# Minibinder mutations at a helix-and-loop site on a DUF7674 protein

A tryptophan on a loop marks one edge of this site on the DUF7674 domain-containing protein of Thalassotalea marina. The rest is mostly helical, mixing acidic and aromatic side chains. All structures and binding effects described here, however plausible, are computed and not measured.

Target sequence: MFPELTAKMAVHEDFMTTSKMEVFAQATTNAIAEGQLTTASKYLSFIDNKLNTVSAQAYEYIDVYYVEHLFWRANKATCQHGWPLLSKQLQQLYMDFHGKAACD

Starting minibinder, 88 residues: MSELARRFLRIAEEIIEEYLEGVPPEEYSEVMRDARYAVKGAFIEVIRERYGEEKVPSLNREYFKPIFNRASAEVERRLAERREAAAQ

Structure prediction before any mutation:
């Protein structure tokens, strides 16, 4: 877990784990927007690794609440800079829901 | 179409129309991306209220994409008809 996010995640109750995923997705998008691309890559790699090791149910929650939530309220430059940072797995999940790449 | 699908369609059409109001057609693509997130949020809240959190991934996957695509096409068609009528 990333300590810098603990306070934002702590405002959510434990039964609202999905809200923590959305907070994490927004933190990833914000890092990209602020030019913190190494930080964003660490966050994306953490999620990418989790998708490979979790149960099918957890996989679906990460897909819905993290991957589908990426780039919310992001401007065009953020989407263009951030999209290549996503692994092929993350890009495919995003496109399966949104119908296109974030930079398109 | 099921009652849930009809409710989702109404919600999606209202939100998309709000987002596209006053927007030039050449800008629809960018605005529609933001509308998609808003519609997704609204669908998830309906699912939570009626079926519980555990049903969100399956119902979101089943309904969102076909309903959003149908709603956006319908709103764009209606807006195009309004522009043609106003040009007379």
């Amino acid at each position: 877990m990333f300590p810098e996010l603990t306070a934002k995640m702590a405002v959510h109750e434990d039964f609202m784990t999905t809200s923590k995923m959305e907070v994490f997705a927004q933190a990833t998008t914000n890092a990209i927007a602020e030019g913190q691309l190494t930080t964003a890559s660490k966050y994306l790699s953490f999620i990418d690794n989790k998708l490979n090791t979790v149960s099918a149910q957890a996989y679906e929650y990460i897909d819905v609440y993290y991957v589908e939530h990426l780039f919310w309220r992001a401007n065009k430059a953020t989407c263009q800079h951030g999209w290549p940072l996503l692994s092929k797995q993350l890009q495919q999940l995003y496109m399966d829901f949104h119908g296109k790449a974030a930079c398109d | 179409m099921s009652e849930l699908a009809r409710r989702f369609l109404r919600i999606a059409e209202e939100i998309i129309e709000e987002y596209l109001e006053g927007v030039p057609p050449e800008e629809y693509s960018e605005v529609m991306r933001d509308a998609r997130y808003a519609v997704k949020g609204a669908f998830i809240e309906v699912i939570r209220e009626r079926y519980g959190e555990e049903k969100v991934p399956s119902l979101n996957r089943e309904y969102f994409k076909p309903i959003f695509n149908r709603a956006s096409a319908e709103v764009e068609r209606r807006l195009a008809e309004r522009r043609e009528a106003a040009a007379q």

The binder faces the target with helices 2 and 3. Every mutation is in the binder, and each mutant is made from and compared with the current lead, initially the starting design.

## Helix 2 and the target's aromatic residues

I44M is predicted to diminish binding and is not kept. Methionine rests against target Y65, as isoleucine does. Other contacts shift, however: binder V56 leaves target Y65, and binder Y37 trades its contacts with target H69 and Y94 for a hydrogen bond to the target's E68 backbone. These changes may outweigh binder R61's added packing.

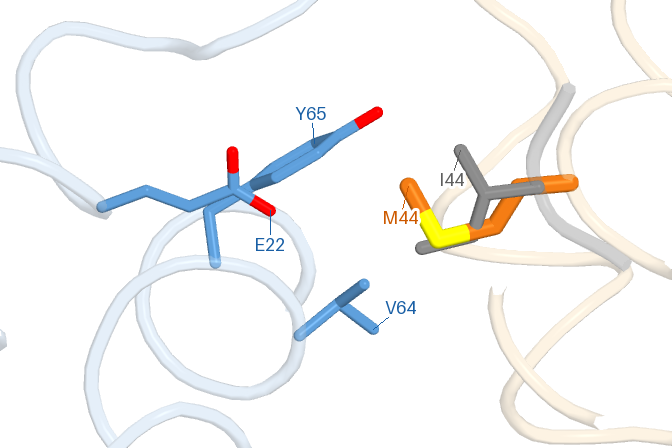
I44M beside target V64 and Y65, with the old side chain gray, the new one orange and target residues blue. Dashes in these pictures mark polar contacts in a single prediction; the description keeps to bonds found in a majority of the models.

With S29Q and R36Y, predicted binding is much weaker, and the pair is dropped. Binder S29 only grazes target K100, whereas R36 lies against target H98 and hydrogen-bonds to its backbone. The mutant cannot be placed reliably. Losing arginine's flexible hydrogen-bond donor is a plausible cause, though the mutations are not separated.

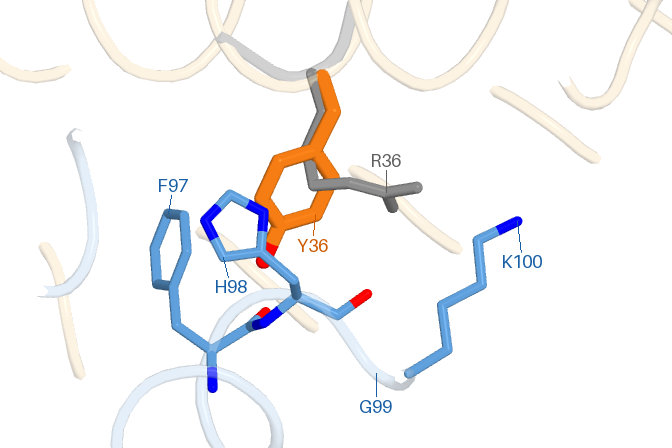
R36Y, overlaid on the earlier pose, near target F97, H98 and K100.

E30S with K65E is predicted to be strongly deleterious and is discarded. Binder E30 has no consistent contact, but K65 hydrogen-bonds to the backbone of target D96. Glutamate cannot donate that bond and may be repelled by the aspartate, although no dependable model of the complex emerges to show this.

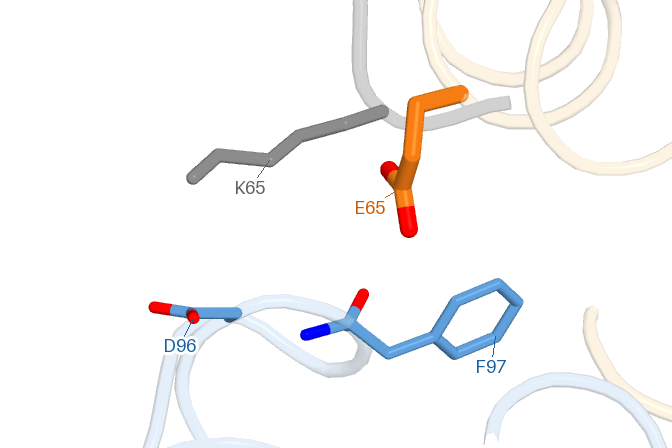
K65E near target D96 and F97.

## Helix 3 and the acidic patch

The R33Y and N60H mutant outperforms the starting design in silico and becomes the current lead. Tyrosine keeps arginine's hydrogen bond to the backbone of target F71 but loses the one to A74. Histidine preserves asparagine's bond to target E68 and adds packing against V64 and F97, while binder Y37 rearranges its contacts. A polar ring plausibly suits this mixed surface, but neither mutation can be credited alone.

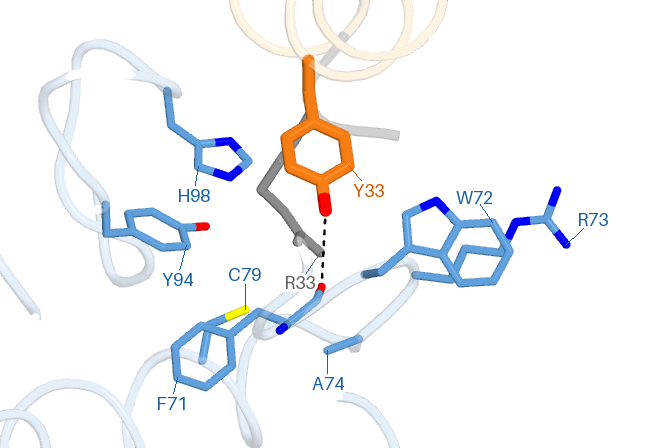
R33Y beside target F71, W72, R73 and A74.

K40P with H60W is predicted to diminish binding sharply and is set aside. In the current lead, binder K40 forms a salt bridge with target E68, bonds to the V64 backbone and touches F97; binder H60 meets the same residues. The mutant's position is uncertain. Proline removes the charge and may distort helix 2, while tryptophan may be too bulky.

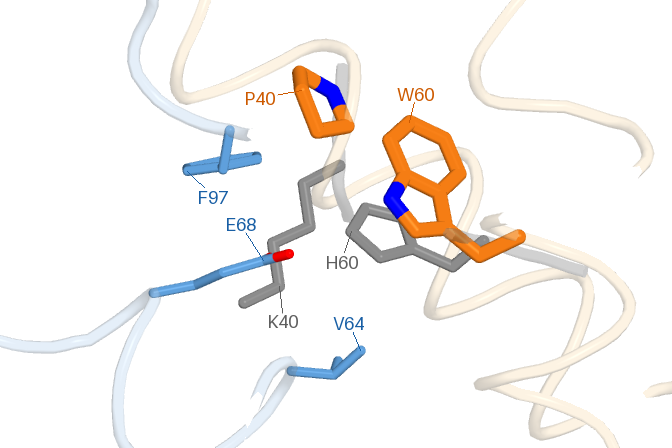
K40P and H60W, overlaid on the earlier pose, near target V64, E68 and F97.

S58R is predicted to boost binding and is carried forward. Serine hardly reaches target E60, whereas arginine lies along it and forms a salt bridge. Since nothing else is mutated, the gain belongs to this substitution, probably through its added reach and complementary charge.

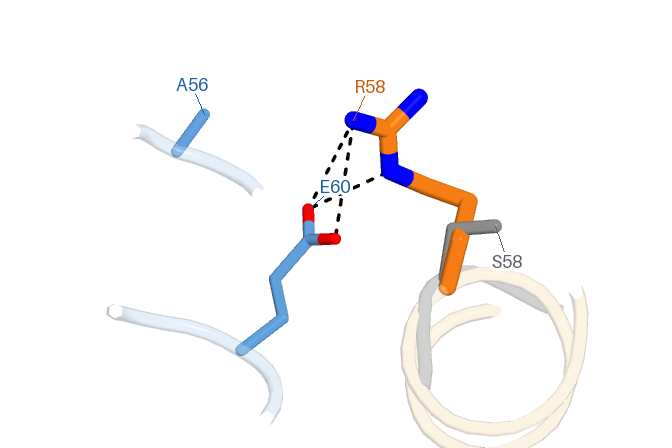
S58R beside target A56 and E60.

Predicted binding is far weaker with P57E and K65E, so neither is retained. Binder P57 sits against target E60 and Y61, and binder K65 now forms a salt bridge with target D96. No reliable arrangement is found for the mutant. Each mutation puts a carboxylate near an acidic target residue, which suggests repulsion.

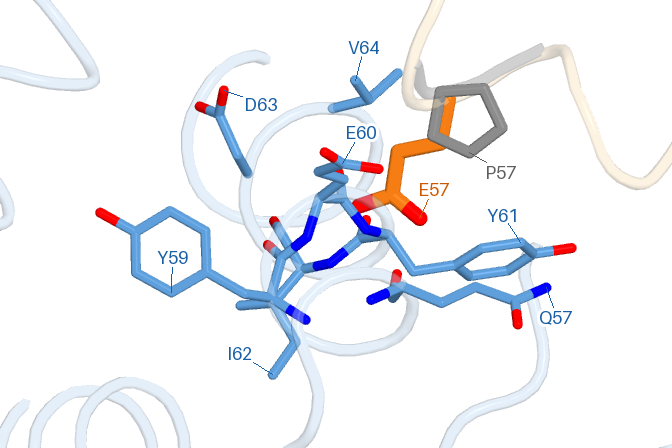
P57E, overlaid on the earlier pose, near target E60, Y61 and D63.

## Nonpolar contacts and their surroundings

I44M with F64L underperforms by a wide margin in silico and is dropped. Methionine settles against target Y65, which isoleucine now only brushes, but leucine loses phenylalanine's contact with target F97. Binder Y37 also loses its hydrogen bond to target H98, while binder H60 gains packing on target E68. The smaller leucine may be unable to replace the aromatic contact, although methionine could contribute to the loss.

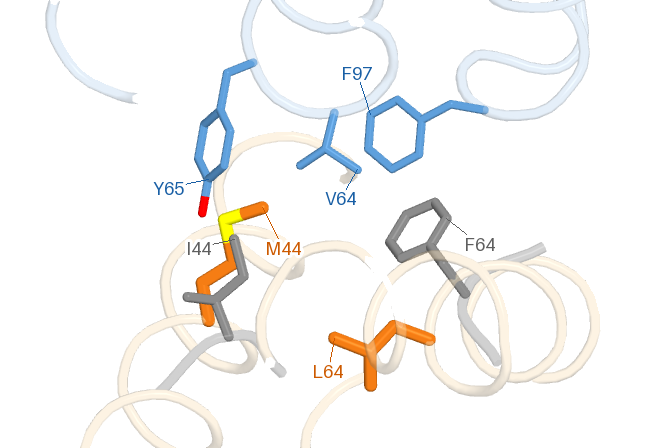
I44M and F64L near target V64, Y65 and F97.

The combination of R36W and P57M is predicted to be highly deleterious and is not adopted. Binder R36 lies against target F97 and H98 and bonds to their backbones, while P57 fits against target E60 and Y61. The mutant has no well-defined placement. Either the rigid indole or the longer methionine could disturb the fit.

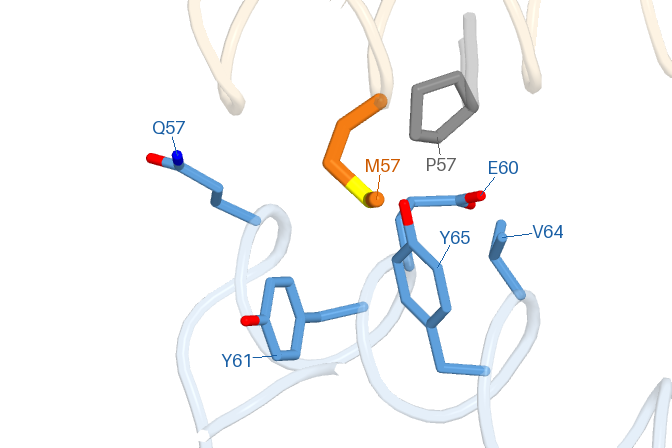
P57M near target E60, Y61 and V64.

I44Y with E53W is predicted to diminish binding greatly, leaving the current lead in place. Both original residues are peripheral: binder I44 skims target Y65, and E53 skims target T18, Y61 and Y65. Two large rings might crowd this edge, but the modelled complex is too uncertain to tell.

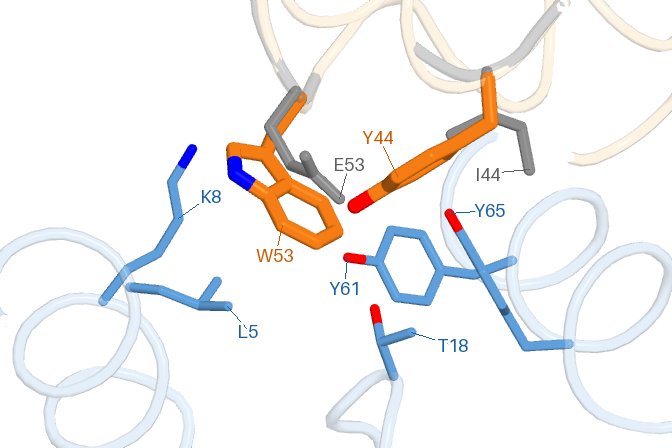
I44Y and E53W, overlaid on the earlier pose, near target T18, Y61 and Y65.

With F8L and I44M, predicted binding is stronger, and both enter the current lead. Binder position 8, in helix 1, makes no lasting target contact with either side chain. Methionine turns isoleucine's marginal contact with target Y65 into packing. Because I44M alone underperforms in the starting design, its value may depend on context, or F8L may act indirectly.

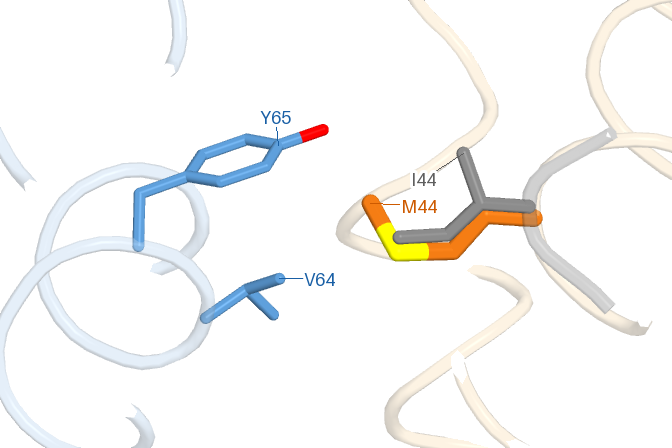
I44M beside target V64 and Y65.

Y33A with F43N is predicted to be beneficial and is kept. Alanine gives up tyrosine's hydrogen bonds to the backbone of target F71 and R73, and binder position 43 has no stable target contact before or after. Binder M44 gains packing against target V64, while binder S29 loses a bond to target K100. The contacts do not clearly explain the gain, but position 33's bonds appear dispensable.

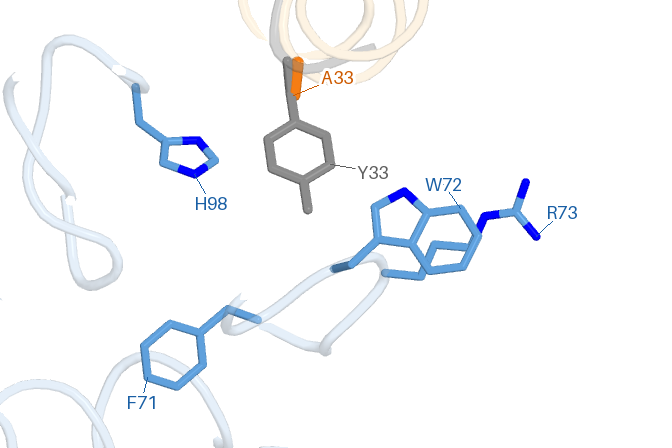
Y33A near target F71, W72 and R73.

## The polar center and the rim

Y37L with K40N is predicted to diminish binding severely and is discarded. Binder Y37 rests against target W72 and H98 and bonds to the E68 backbone, while K40 supplies a salt bridge to target E68. The mutant cannot be positioned with confidence. Leucine lacks the ring and hydroxyl, and asparagine lacks lysine's reach and charge, so either could be responsible.

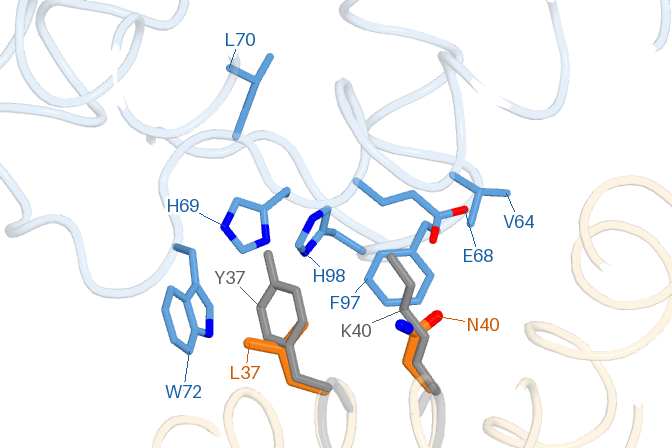
Y37L and K40N, overlaid on the earlier pose, near target E68, W72, F97 and H98.

The R58S and H60M mutant markedly underperforms in silico and is not kept. It removes the arginine that pairs with target E60 and the histidine that contacts target V64, E68 and F97. No trustworthy complex results, plausibly because both acids lose a polar partner.

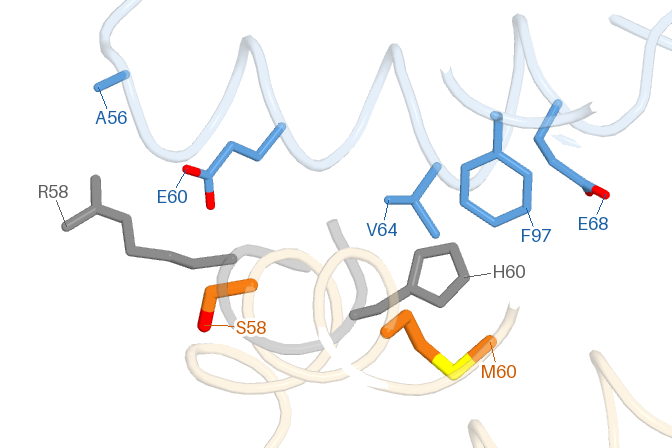
R58S and H60M near target E60, V64, E68 and F97.

E53Y is predicted to be neutral, so the current lead stands. Glutamate makes only glancing contact with target Y65, whereas tyrosine lies against target T18 and hydrogen-bonds to it. This new contact at the rim apparently adds little.

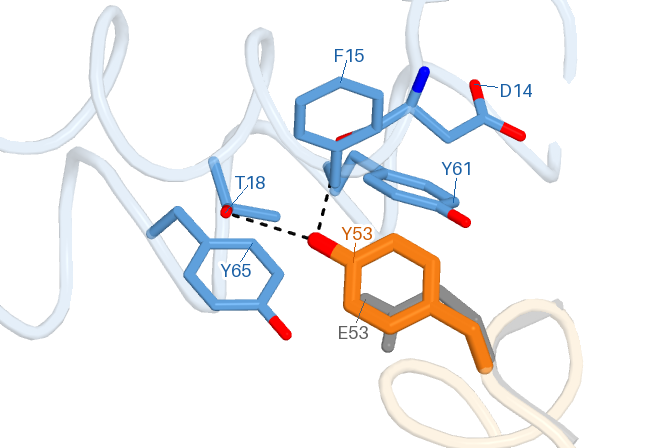
E53Y near target T18, Y61 and Y65.

H60M alone makes predicted binding much weaker and is dropped. Its placement is again unresolved, so this mutation suffices for a large loss without R58S. Methionine could in principle cover target V64 and F97, but it cannot supply the hydrogen bond to target E68 that both asparagine and histidine make. That bond probably matters, as may the ring's shape.

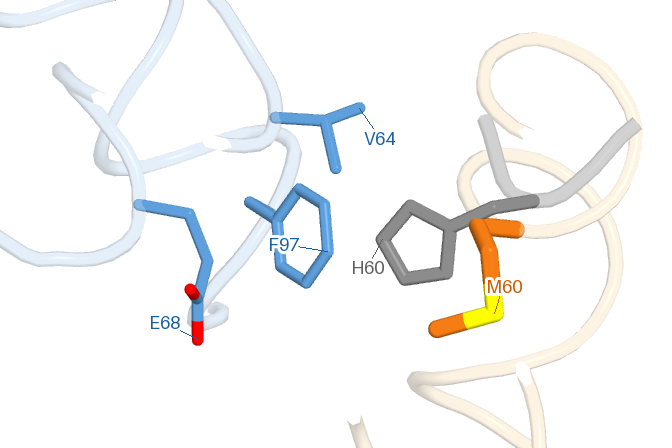
H60M near target V64, E68 and F97.

R36H with K65R leaves predicted binding about the same and is not carried forward. Histidine retains arginine's packing against target F97 and H98 and its bond to the H98 backbone, but loses the bond to F97. Binder R65 bonds to the backbone of both residues, where lysine only grazes target D96, and binder Y37 gains a bond to the backbone of target L70. These gains may offset the loss.

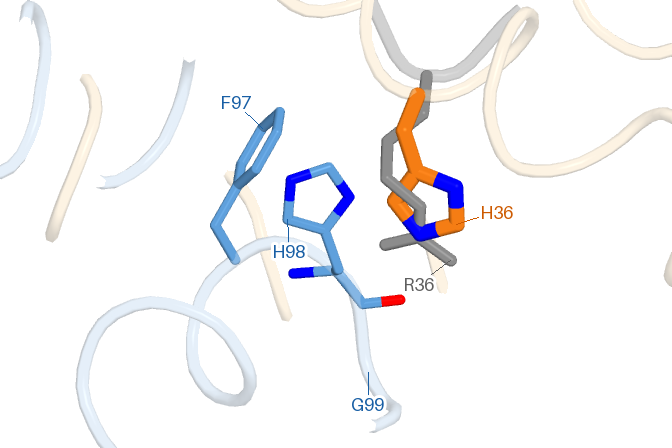
R36H beside target F97, H98 and G99.

R36K with Y37E is predicted to be strongly deleterious and is not adopted. Lysine keeps arginine's contacts with target F97 but not with H98. Glutamate still touches target W72, yet loses tyrosine's packing against H98 and its bond to the E68 backbone. Binder K65 gains a bond to the backbone of target D96, but the pair's withdrawal from H98 probably costs more.

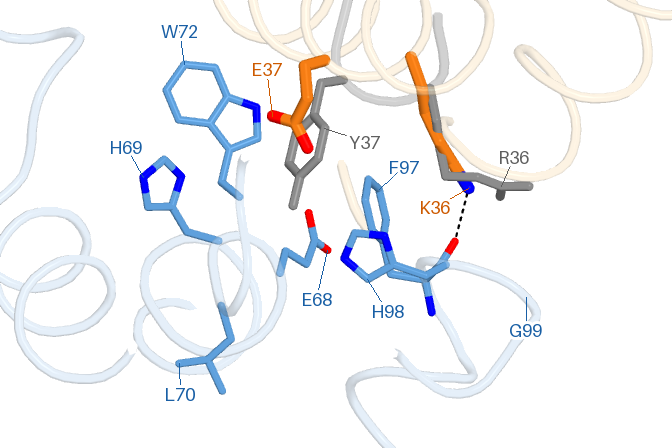
R36K and Y37E near target E68, W72, F97 and H98.

## The complete interface

The best design carries F8L, R33A, F43N, I44M, S58R and N60H. Its interface is modelled with confidence, and it far outperforms the starting design in silico.

Final sequence: MSELARRLLRIAEEIIEEYLEGVPPEEYSEVMADARYAVKGANMEVIRERYGEEKVPRLHREYFKPIFNRASAEVERRLAERREAAAQ

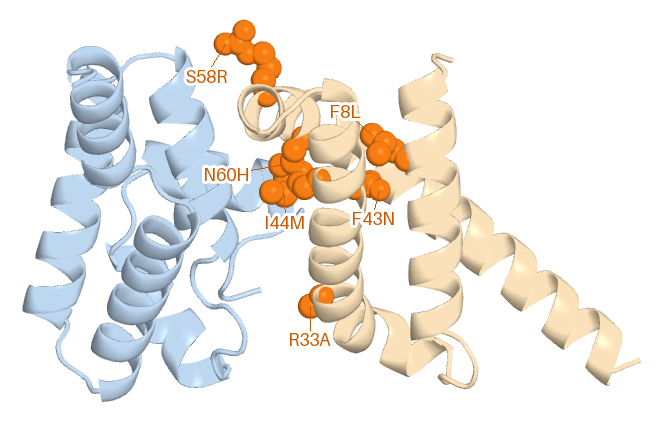
The final complex, with the target pale blue, the binder pale orange and side chains that differ from the start as orange spheres.

The predictions favor positive and hydrogen-bonding side chains facing the target's acids. Binder R58 and R61 pair with target E60, R61 also reaches D63, and binder K40 and H60 engage target E68. The best-isolated preferences are arginine over serine at binder position 58 and histidine over methionine at 60.

Around target W72, F97 and H98, the predictions favor aromatic binder residues at 37 and 64 and a hydrogen-bond donor at 36 that reaches H98, although this evidence comes from paired mutations. Compact binder P57 covers target E60 and Y61, and M44 covers V64 and Y65, with a benefit that may depend on context. Binder positions 33 and 53 appear more tolerant.

The predictions argue against acidic residues at binder positions 37, 57 and 65, bulky aromatics at 36, 44 and 60, proline within helix 2, and removal of the polar partners of target E68.